# Editing a minibinder against a serine acetyltransferase

A phenylalanine in a loop of the target, a Bacteroidota serine acetyltransferase, offered an aromatic face to the first helix of a 72-residue minibinder. Neighboring loops added a mixture of hydrophobic side chains, charges and backbone groups. All structures and binding effects described here were computed rather than measured, and may be mistaken.

Target sequence: MNLKSYIKLDRMDYYPKFSKGFLVDFLLKTEQYWLRRFVKTLRKEEYYTFHNPNKILKYYYQRRKNILGRQLGFFIPAGCFGPGLKIYHYGSIIVNPKSKIGKNCTIHGNCCIGSKGILPDDSPIIGDNVDIGQGAQILGGITIADGVRIGAGSIVTKSVFEENVTIVGVPAKIISKNK

Starting binder: SIFKFMALLSEENQEEFHRFLRKKAEKAQKKGAHFYSLFSKDFGKKAIKEFIKKYGKGLKLDEAEVKALLKQ

The two are predicted to dock like this:
Amino acid sequence: MNLKSYIKLDRMDYYPKFSKGFLVDFLLKTEQYWLRRFVKTLRKEEYYTFHNPNKILKYYYQRRKNILGRQLGFFIPAGCFGPGLKIYHYGSIIVNPKSKIGKNCTIHGNCCIGSKGILPDDSPIIGDNVDIGQGAQILGGITIADGVRIGAGSIVTKSVFEENVTIVGVPAKIISKNK
Amino acid sequence: SIFKFMALLSEENQEEFHRFLRKKAEKAQKKGAHFYSLFSKDFGKKAIKEFIKKYGKGLKLDEAEVKALLKQ
Repeated sequence: MNLKSYIKLDRMDYYPKFSKGFLVDFLLKTEQYWLRRFVKTLRKEEYYTFHNPNKILKYYYQRRKNILGRQLGFFIPAGCFGPGLKIYHYGSIIVNPKSKIGKNCTIHGNCCIGSKGILPDDSPIIGDNVDIGQGAQILGGITIADGVRIGAGSIVTKSVFEENVTIVGVPAKIISKNK
Repeated sequence: SIFKFMALLSEENQEEFHRFLRKKAEKAQKKGAHFYSLFSKDFGKKAIKEFIKKYGKGLKLDEAEVKALLKQ
């Protein structure tokens, strides 16, 4: 898969290039403009890290990602999120490098995906099509099944093996099946 | 799916499979595998088969349940 195809899988494009909406986002430097640039830069770093290795370009895009991330509140290492990523808003999103999240993830702001900070230092594996609500904290060497919806403000410290369920709370518990 | 397989394991073996799966994904990624293939049905089935081969009888699995799972 080439770089352009890899980037197009992400769900960050709402307007065709050079459309009125695209140009308005560019001129006004909207939230959507910056979020698109961050995800695009992340995928370029990933491309030159894993798919077509080139240390000069890898570190160039890593630096660009770090600059944008500092401004947006993001610490998202290359290689964590599968394709089809959608980020809704600015806000702190902190992801441990060992975390693996499947395709078509939707994530809101003020989320953490990482270890509990104790040994063994494990981080989550999250399946496909997971929706991570604003303020959700997903911690430890746990596994989250495909299609899980994680309610806002939830603290997730135990695995969820049932697909297509909604979990909420502190600690998070299954409250319903999705439709 | 890997999630149904994990539900069959003890808590200790769930933790072991979690680490096993992450290491396999990281190794494949370093070789240039695309993310969509890392979570494919085929990747999951291979990981399950390799894990069972490595840890064998110690997993205390119902062979009929595992066989049915892998046919999906």

Each mutant was made from, and compared with, the best binder so far, called the template. Edited residues always belong to the binder.

## Mutant 1

Glutamine in place of Leu21, arginine in place of Glu26 and threonine in place of Phe39 were predicted to be severely damaging. In helix 3, Phe39 had rested against target Lys100, Gly102 and Ile125, whereas threonine met Gly127 and hydrogen-bonded to Asp128. Gln21 only grazed target Ile125, and Arg26 made no lasting contact. Uncovering that hydrophobic isoleucine was a plausible cost.

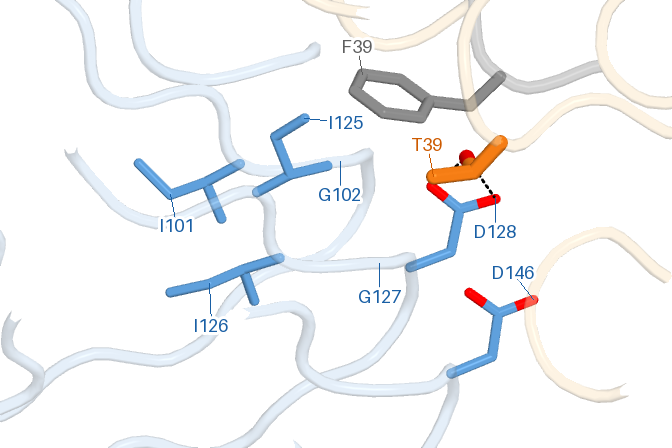
Threonine (orange, new) in place of Phe39 (gray, old), with target residues including Ile125, Gly127 and Asp128 in blue. In every panel, a dashed line is a polar contact in that particular model; the text follows the consensus of the predictions, so the two can differ.

## Mutant 2

Tyrosine in place of Phe3, methionine in place of Ala25 and glycine in place of Ala33 were computed to be favorable, and this mutant became the template. In helix 1, Tyr3 kept most of the old ring's packing and added a hydrogen bond to target Asp146. From helix 2, Met25 reached target Lys100 and Ile125, which alanine had not. Gly33 remained marginal. Either gain could have mattered.

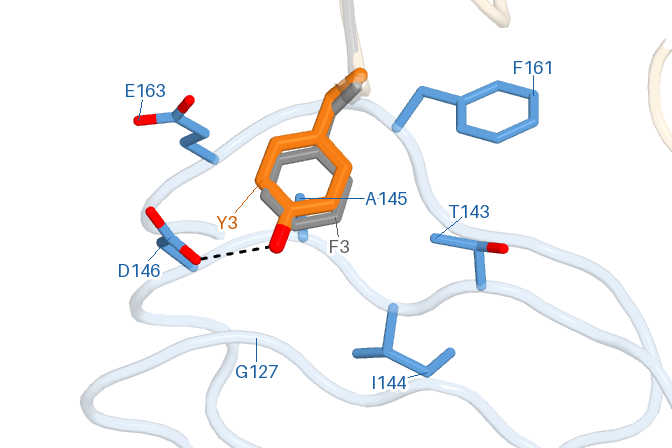
Tyrosine in place of Phe3, near target Thr143, Asp146 and Phe161.

## Mutant 3

The combination of lysine in place of Tyr3, leucine in place of Arg22 and aspartate in place of Glu26 was computed to be highly unfavorable. Lys3 gave up the ring's packing and hydrogen bond, scarcely reaching target Phe161. Leu22 traded a salt bridge with target Asp122 for contact with Ile125, while Asp26 stayed clear. Losing the tyrosine seemed the likeliest cause.

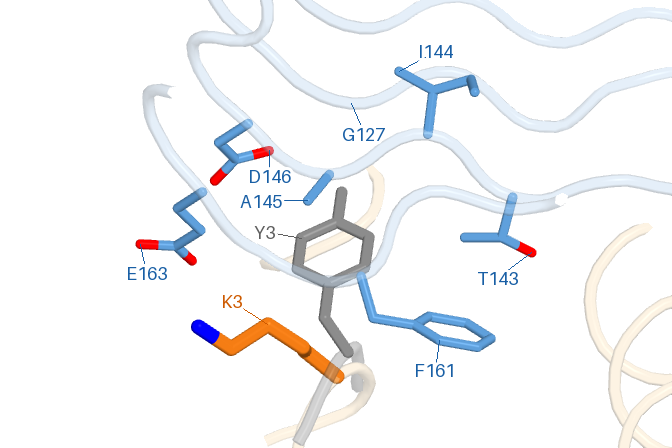
Lysine in place of Tyr3, near target Asp146, Phe161 and Glu163.

## Mutant 4

With isoleucine in place of Tyr3, arginine in place of Leu21 and glycine in place of Glu26, the change was predicted to be damaging. Ile3 touched only target Ala145 and Phe161, suggesting that hydrophobicity alone could not replace a broad, hydrogen-bonding ring. Arg21 still lay against target Ile125. Gly26 made no contact but may have destabilized helix 2.

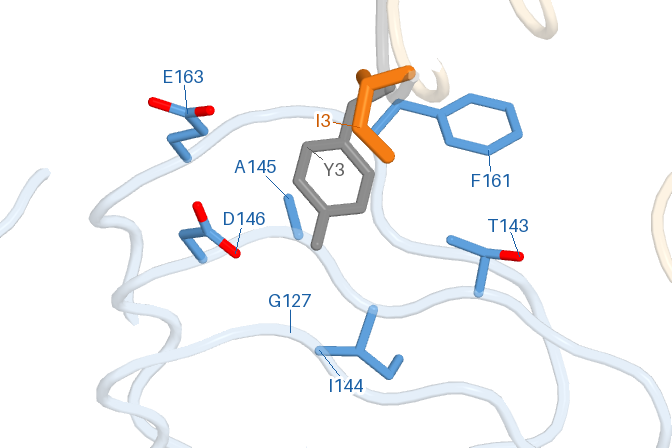
Isoleucine in place of Tyr3, near target Ala145 and Phe161.

## Mutant 5

Isoleucine in place of His18, phenylalanine in place of Gln29 and glutamine in place of Tyr36 were computed to be strongly unfavorable. His18 had hydrogen-bonded to target Thr143 and the Ser123 backbone, and Gln29 to target Lys100 and the Gly79 backbone. Their nonpolar replacements in helix 2 kept some packing but could not form these bonds, which probably explained the decline. Gln36 still touched target Pro83.

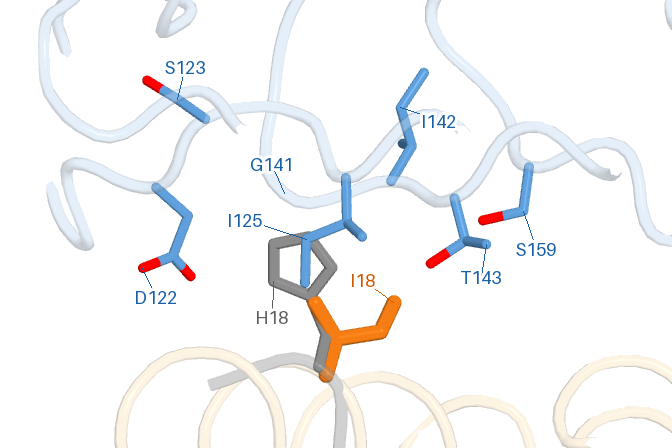
Isoleucine in place of His18, near target Ser123, Ile142 and Thr143.

## Mutant 6

A mutant with serine in place of Tyr3, isoleucine in place of Phe35 and aspartate in place of Phe39 was predicted to bind far less well. Ser3 retained only target Ala145 and Phe161, and Ile35 lost hold of the target's Gly79–Gly82 loop. Asp39 sat near target Asp146 and Glu163, so charge repulsion may have compounded the loss of aromatic packing.

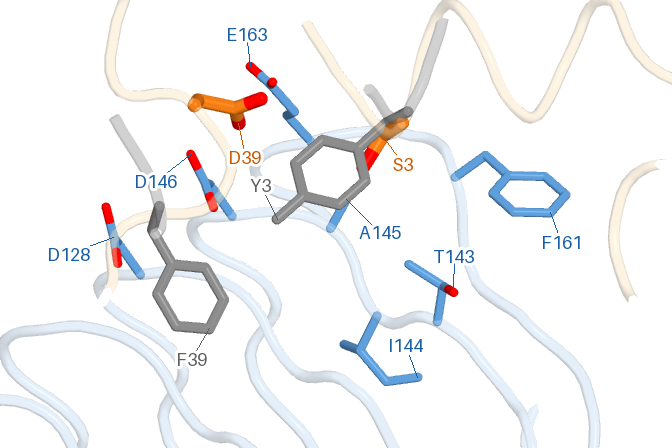
Serine in place of Tyr3 and aspartate in place of Phe39, with target Asp146, Phe161 and Glu163.

## Mutant 7

Glutamate in place of Gln29, tyrosine in place of Phe35 and methionine in place of Phe39 were together computed to be unfavorable. Glu29 formed a salt bridge with target Lys100 but lost the bond to the Gly79 backbone. Tyr35 left that loop for target Tyr6, and Met39 merely brushed the surface. The new ion pair apparently could not offset the disturbed packing of helix 3.

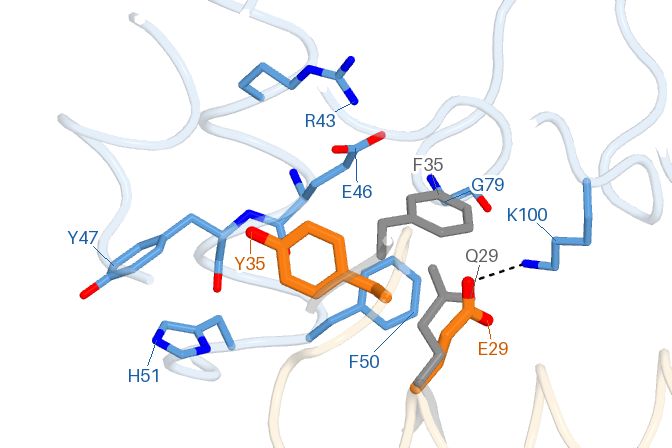
Tyrosine in place of Phe35 and glutamate in place of Gln29, with the old binder overlaid on the new pose near target Phe50, Gly79 and Lys100.

## Mutant 8

Putting isoleucine in place of Tyr3, glutamine in place of His34 and valine in place of Tyr36 was predicted to be very damaging. Ile3 again lacked the bond to target Asp146. Gln34, in the loop before helix 3, lost target Met1, and the shorter Val36 lost target Pro83. These losses at both ends of the interface may have added up.

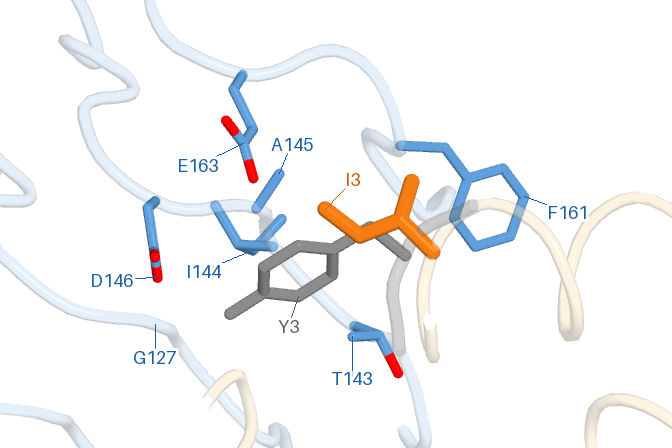
Isoleucine in place of Tyr3, near target Ala145, Asp146 and Phe161.

## Mutant 9

Leucine in place of Arg22, histidine in place of Phe35 and alanine in place of Phe43 were predicted to be advantageous, and all passed into the new template. His35 kept ring contacts with target Phe81 and Lys100 while hydrogen-bonding to the backbone of Cys80 and Ile101. Leu22 settled against target Lys100 and Ile125, giving up the Asp122 salt bridge but removing a positive charge beside Lys98. Position 43 touched the target in neither form.

Leu22 had also appeared in mutant 3, where losing Tyr3 may have masked any benefit. Its own contribution remained uncertain.

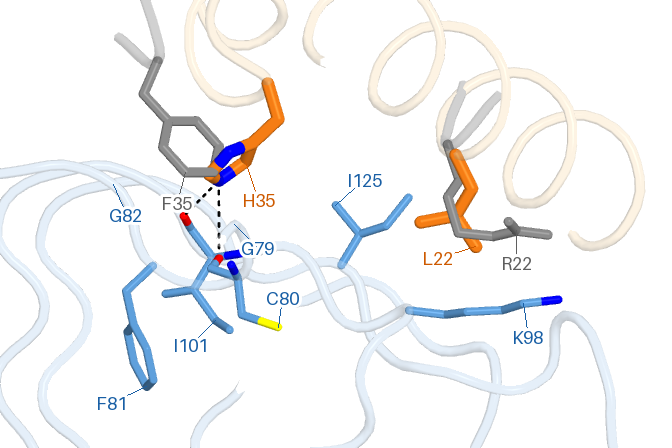
Histidine in place of Phe35 and leucine in place of Arg22, with the old binder overlaid on the new pose near target Cys80, Ile101 and Ile125.

## Mutant 10

Phenylalanine in place of Met6, leucine in place of Ile52 and valine in place of Leu61 were predicted to be tolerated, without gain. In helix 1, Phe6 met target Thr143 and Phe161 as methionine had, while binder Ala7 lost contact with that phenylalanine. The other edits lay outside the interface, and the template stood.

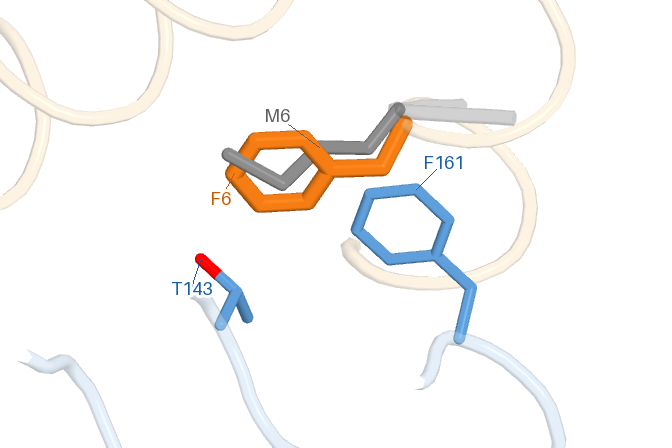
Phenylalanine in place of Met6, beside target Thr143 and Phe161.

## Mutant 11

With phenylalanine in place of Met6, glutamate in place of Ser40 and asparagine in place of Lys71, computed binding was essentially unchanged. Phe6 found no new partner, and neither Glu40 nor Asn71 engaged the target. Binder Ser1 regained a hydrogen bond to target Glu163, to no evident advantage.

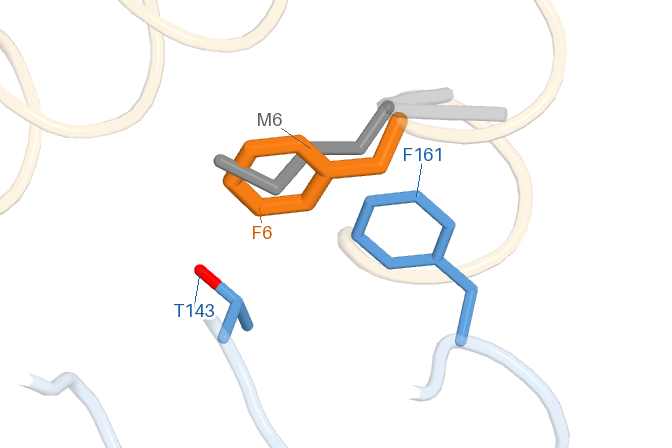
Target Thr143 and Phe161, with phenylalanine in place of binder Met6.

## Mutant 12

Phenylalanine in place of Met6, methionine in place of Glu63 and glutamate in place of Gln72 were computed to be neutral. Phe6 packed as before, and the C-terminal edits stayed clear of the target. Binder Met25 slipped off target Ile125 without apparent penalty.

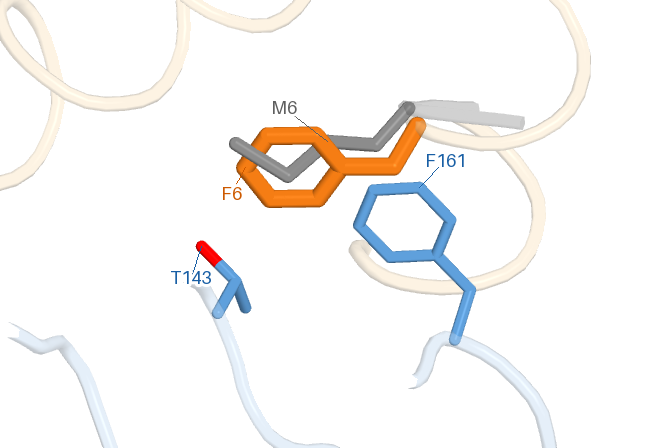
Phenylalanine in place of Met6, near target Thr143 and Phe161.

## Mutant 13

Combining phenylalanine in place of Met6, arginine in place of Lys49 and glutamate in place of Lys67 made little predicted difference. Phe6 kept methionine's partners. Positions 49 and 67, in helices 4 and 5, lacked target contacts, which probably explained why even a charge reversal was accommodated.

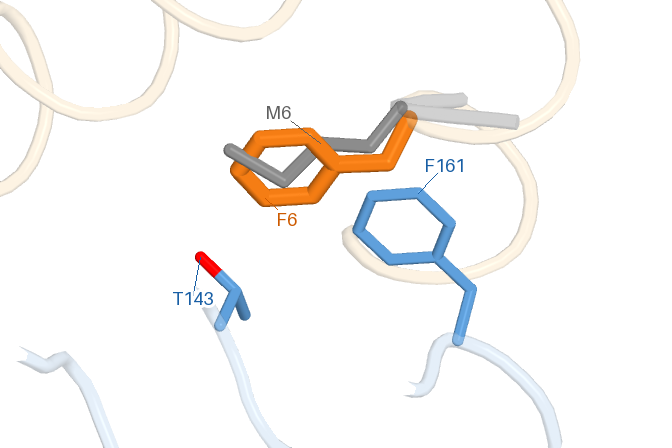
Phenylalanine in place of Met6, shown with target Thr143 and Phe161.

## Mutant 14

Asparagine in place of Ser10, asparagine in place of Lys31 and arginine in place of Ser37 were predicted to be tolerated, leaving the template unchanged. Although close in sequence to interface residues, none of these positions held the target before or after editing.

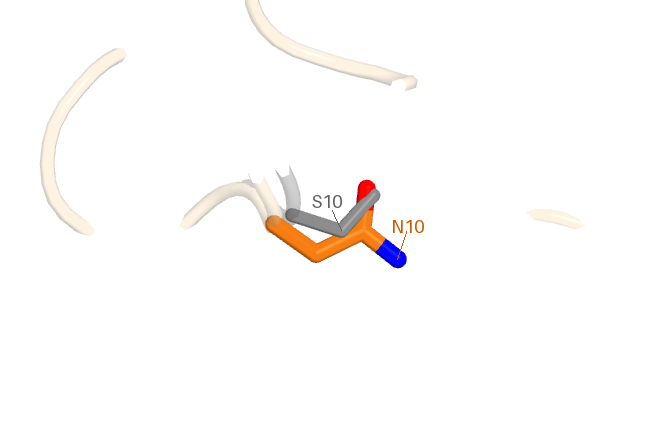
Asparagine in place of Ser10, with no target residue near enough to draw.

## Mutant 15

Histidine in place of Tyr3, lysine in place of Ala7 and glutamine in place of Leu22 were computed to be unfavorable. His3 hydrogen-bonded to the target's Ile144 backbone but lost Asp146, Phe161 and Glu163. Gln22 left target Lys100 and Ile125 to bond with the Lys98 backbone, while Lys7 still touched Phe161. The new hydrogen bonds seemingly did not repay the lost packing.

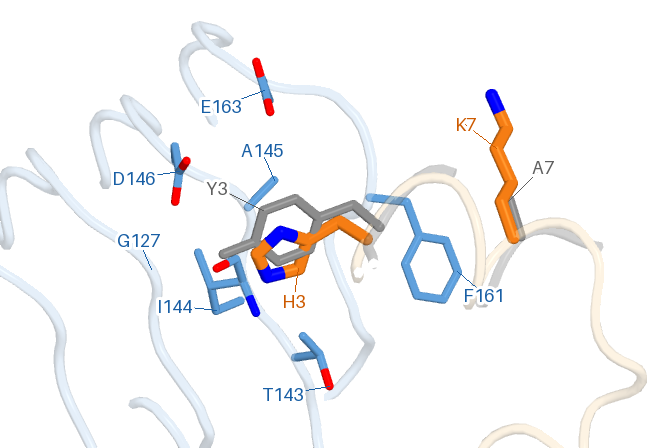
Histidine in place of Tyr3 and lysine in place of Ala7, near target Ile144, Asp146 and Phe161.

## Mutant 16

For phenylalanine in place of Met6, leucine in place of Lys27 and arginine in place of Lys30, the computed effect was negligible. Neither position in helix 2 engaged the target. Phe6 again covered target Thr143 and Phe161 while binder Ala7 lost its contact, so the ring appeared to add nothing overall.

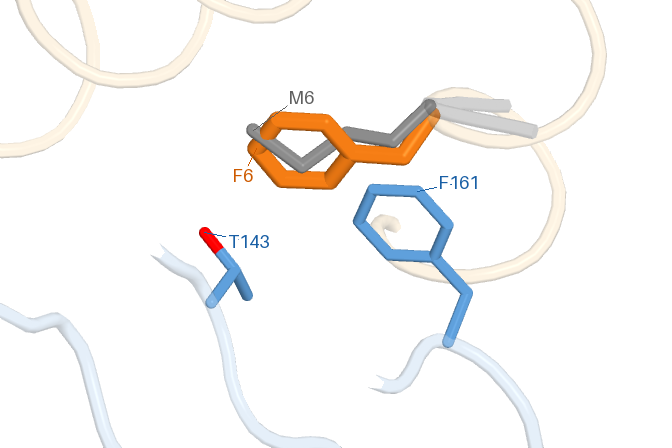
Phenylalanine in place of Met6, alongside target Thr143 and Phe161.

## Mutant 17

Phenylalanine in place of each of Met6, His35 and Tyr36 was predicted to be damaging. Phe35 still packed against the target loop but could not hydrogen-bond to Cys80 or Ile101. Phe36 kept target Pro83 while losing Gly82 and Lys103. Because Phe6 had repeatedly been neutral, the cost probably arose in helix 3, though its two edits were not separated.

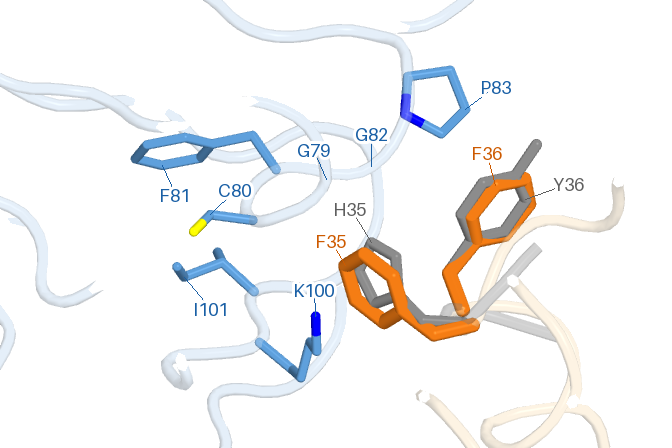
Phenylalanine in place of His35 and Tyr36, near target Cys80, Pro83 and Ile101.

## What the predictions favored

Mutant 9 was the best design, predicted with a confident interface and computed to be far more favorable than the starting binder. It carried Tyr3, Leu22, Met25, Gly33, His35 and Ala43.

Final binder: SIYKFMALLSEENQEEFHRFLLKKMEKAQKKGGHHYSLFSKDAGKKAIKEFIKKYGKGLKLDEAEVKALLKQ

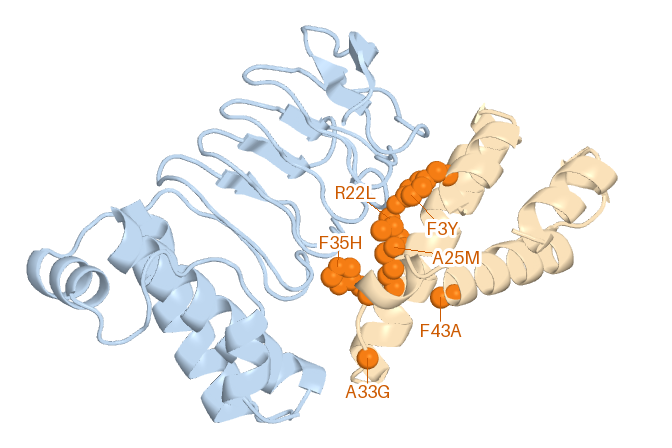
The final complex, with the target pale blue, the binder pale orange and side chains that differ from the start as orange spheres.

Although edits were always tested in groups, the predictions favored a consistent pattern. Binder position 3 suited tyrosine, which could pack on target Phe161 and bond to Asp146. Position 6 accepted methionine or phenylalanine. Hydrophobic side chains at binder positions 21, 22, 25 and 39 covered the region around target Ile125 and Lys100. Binder His18, Gln29 and His35 supplied hydrogen bonds to the target's loop backbones, with Tyr36 lying against target Pro83.

The predictions argued against giving up the rings at binder positions 3 and 39, placing an acid at 39, or making 18, 29 and 35 nonpolar. Positions away from the target were largely permissive. The site appeared to want broad packing on its hydrophobic patches, joined to polar side chains that could reach its exposed backbone.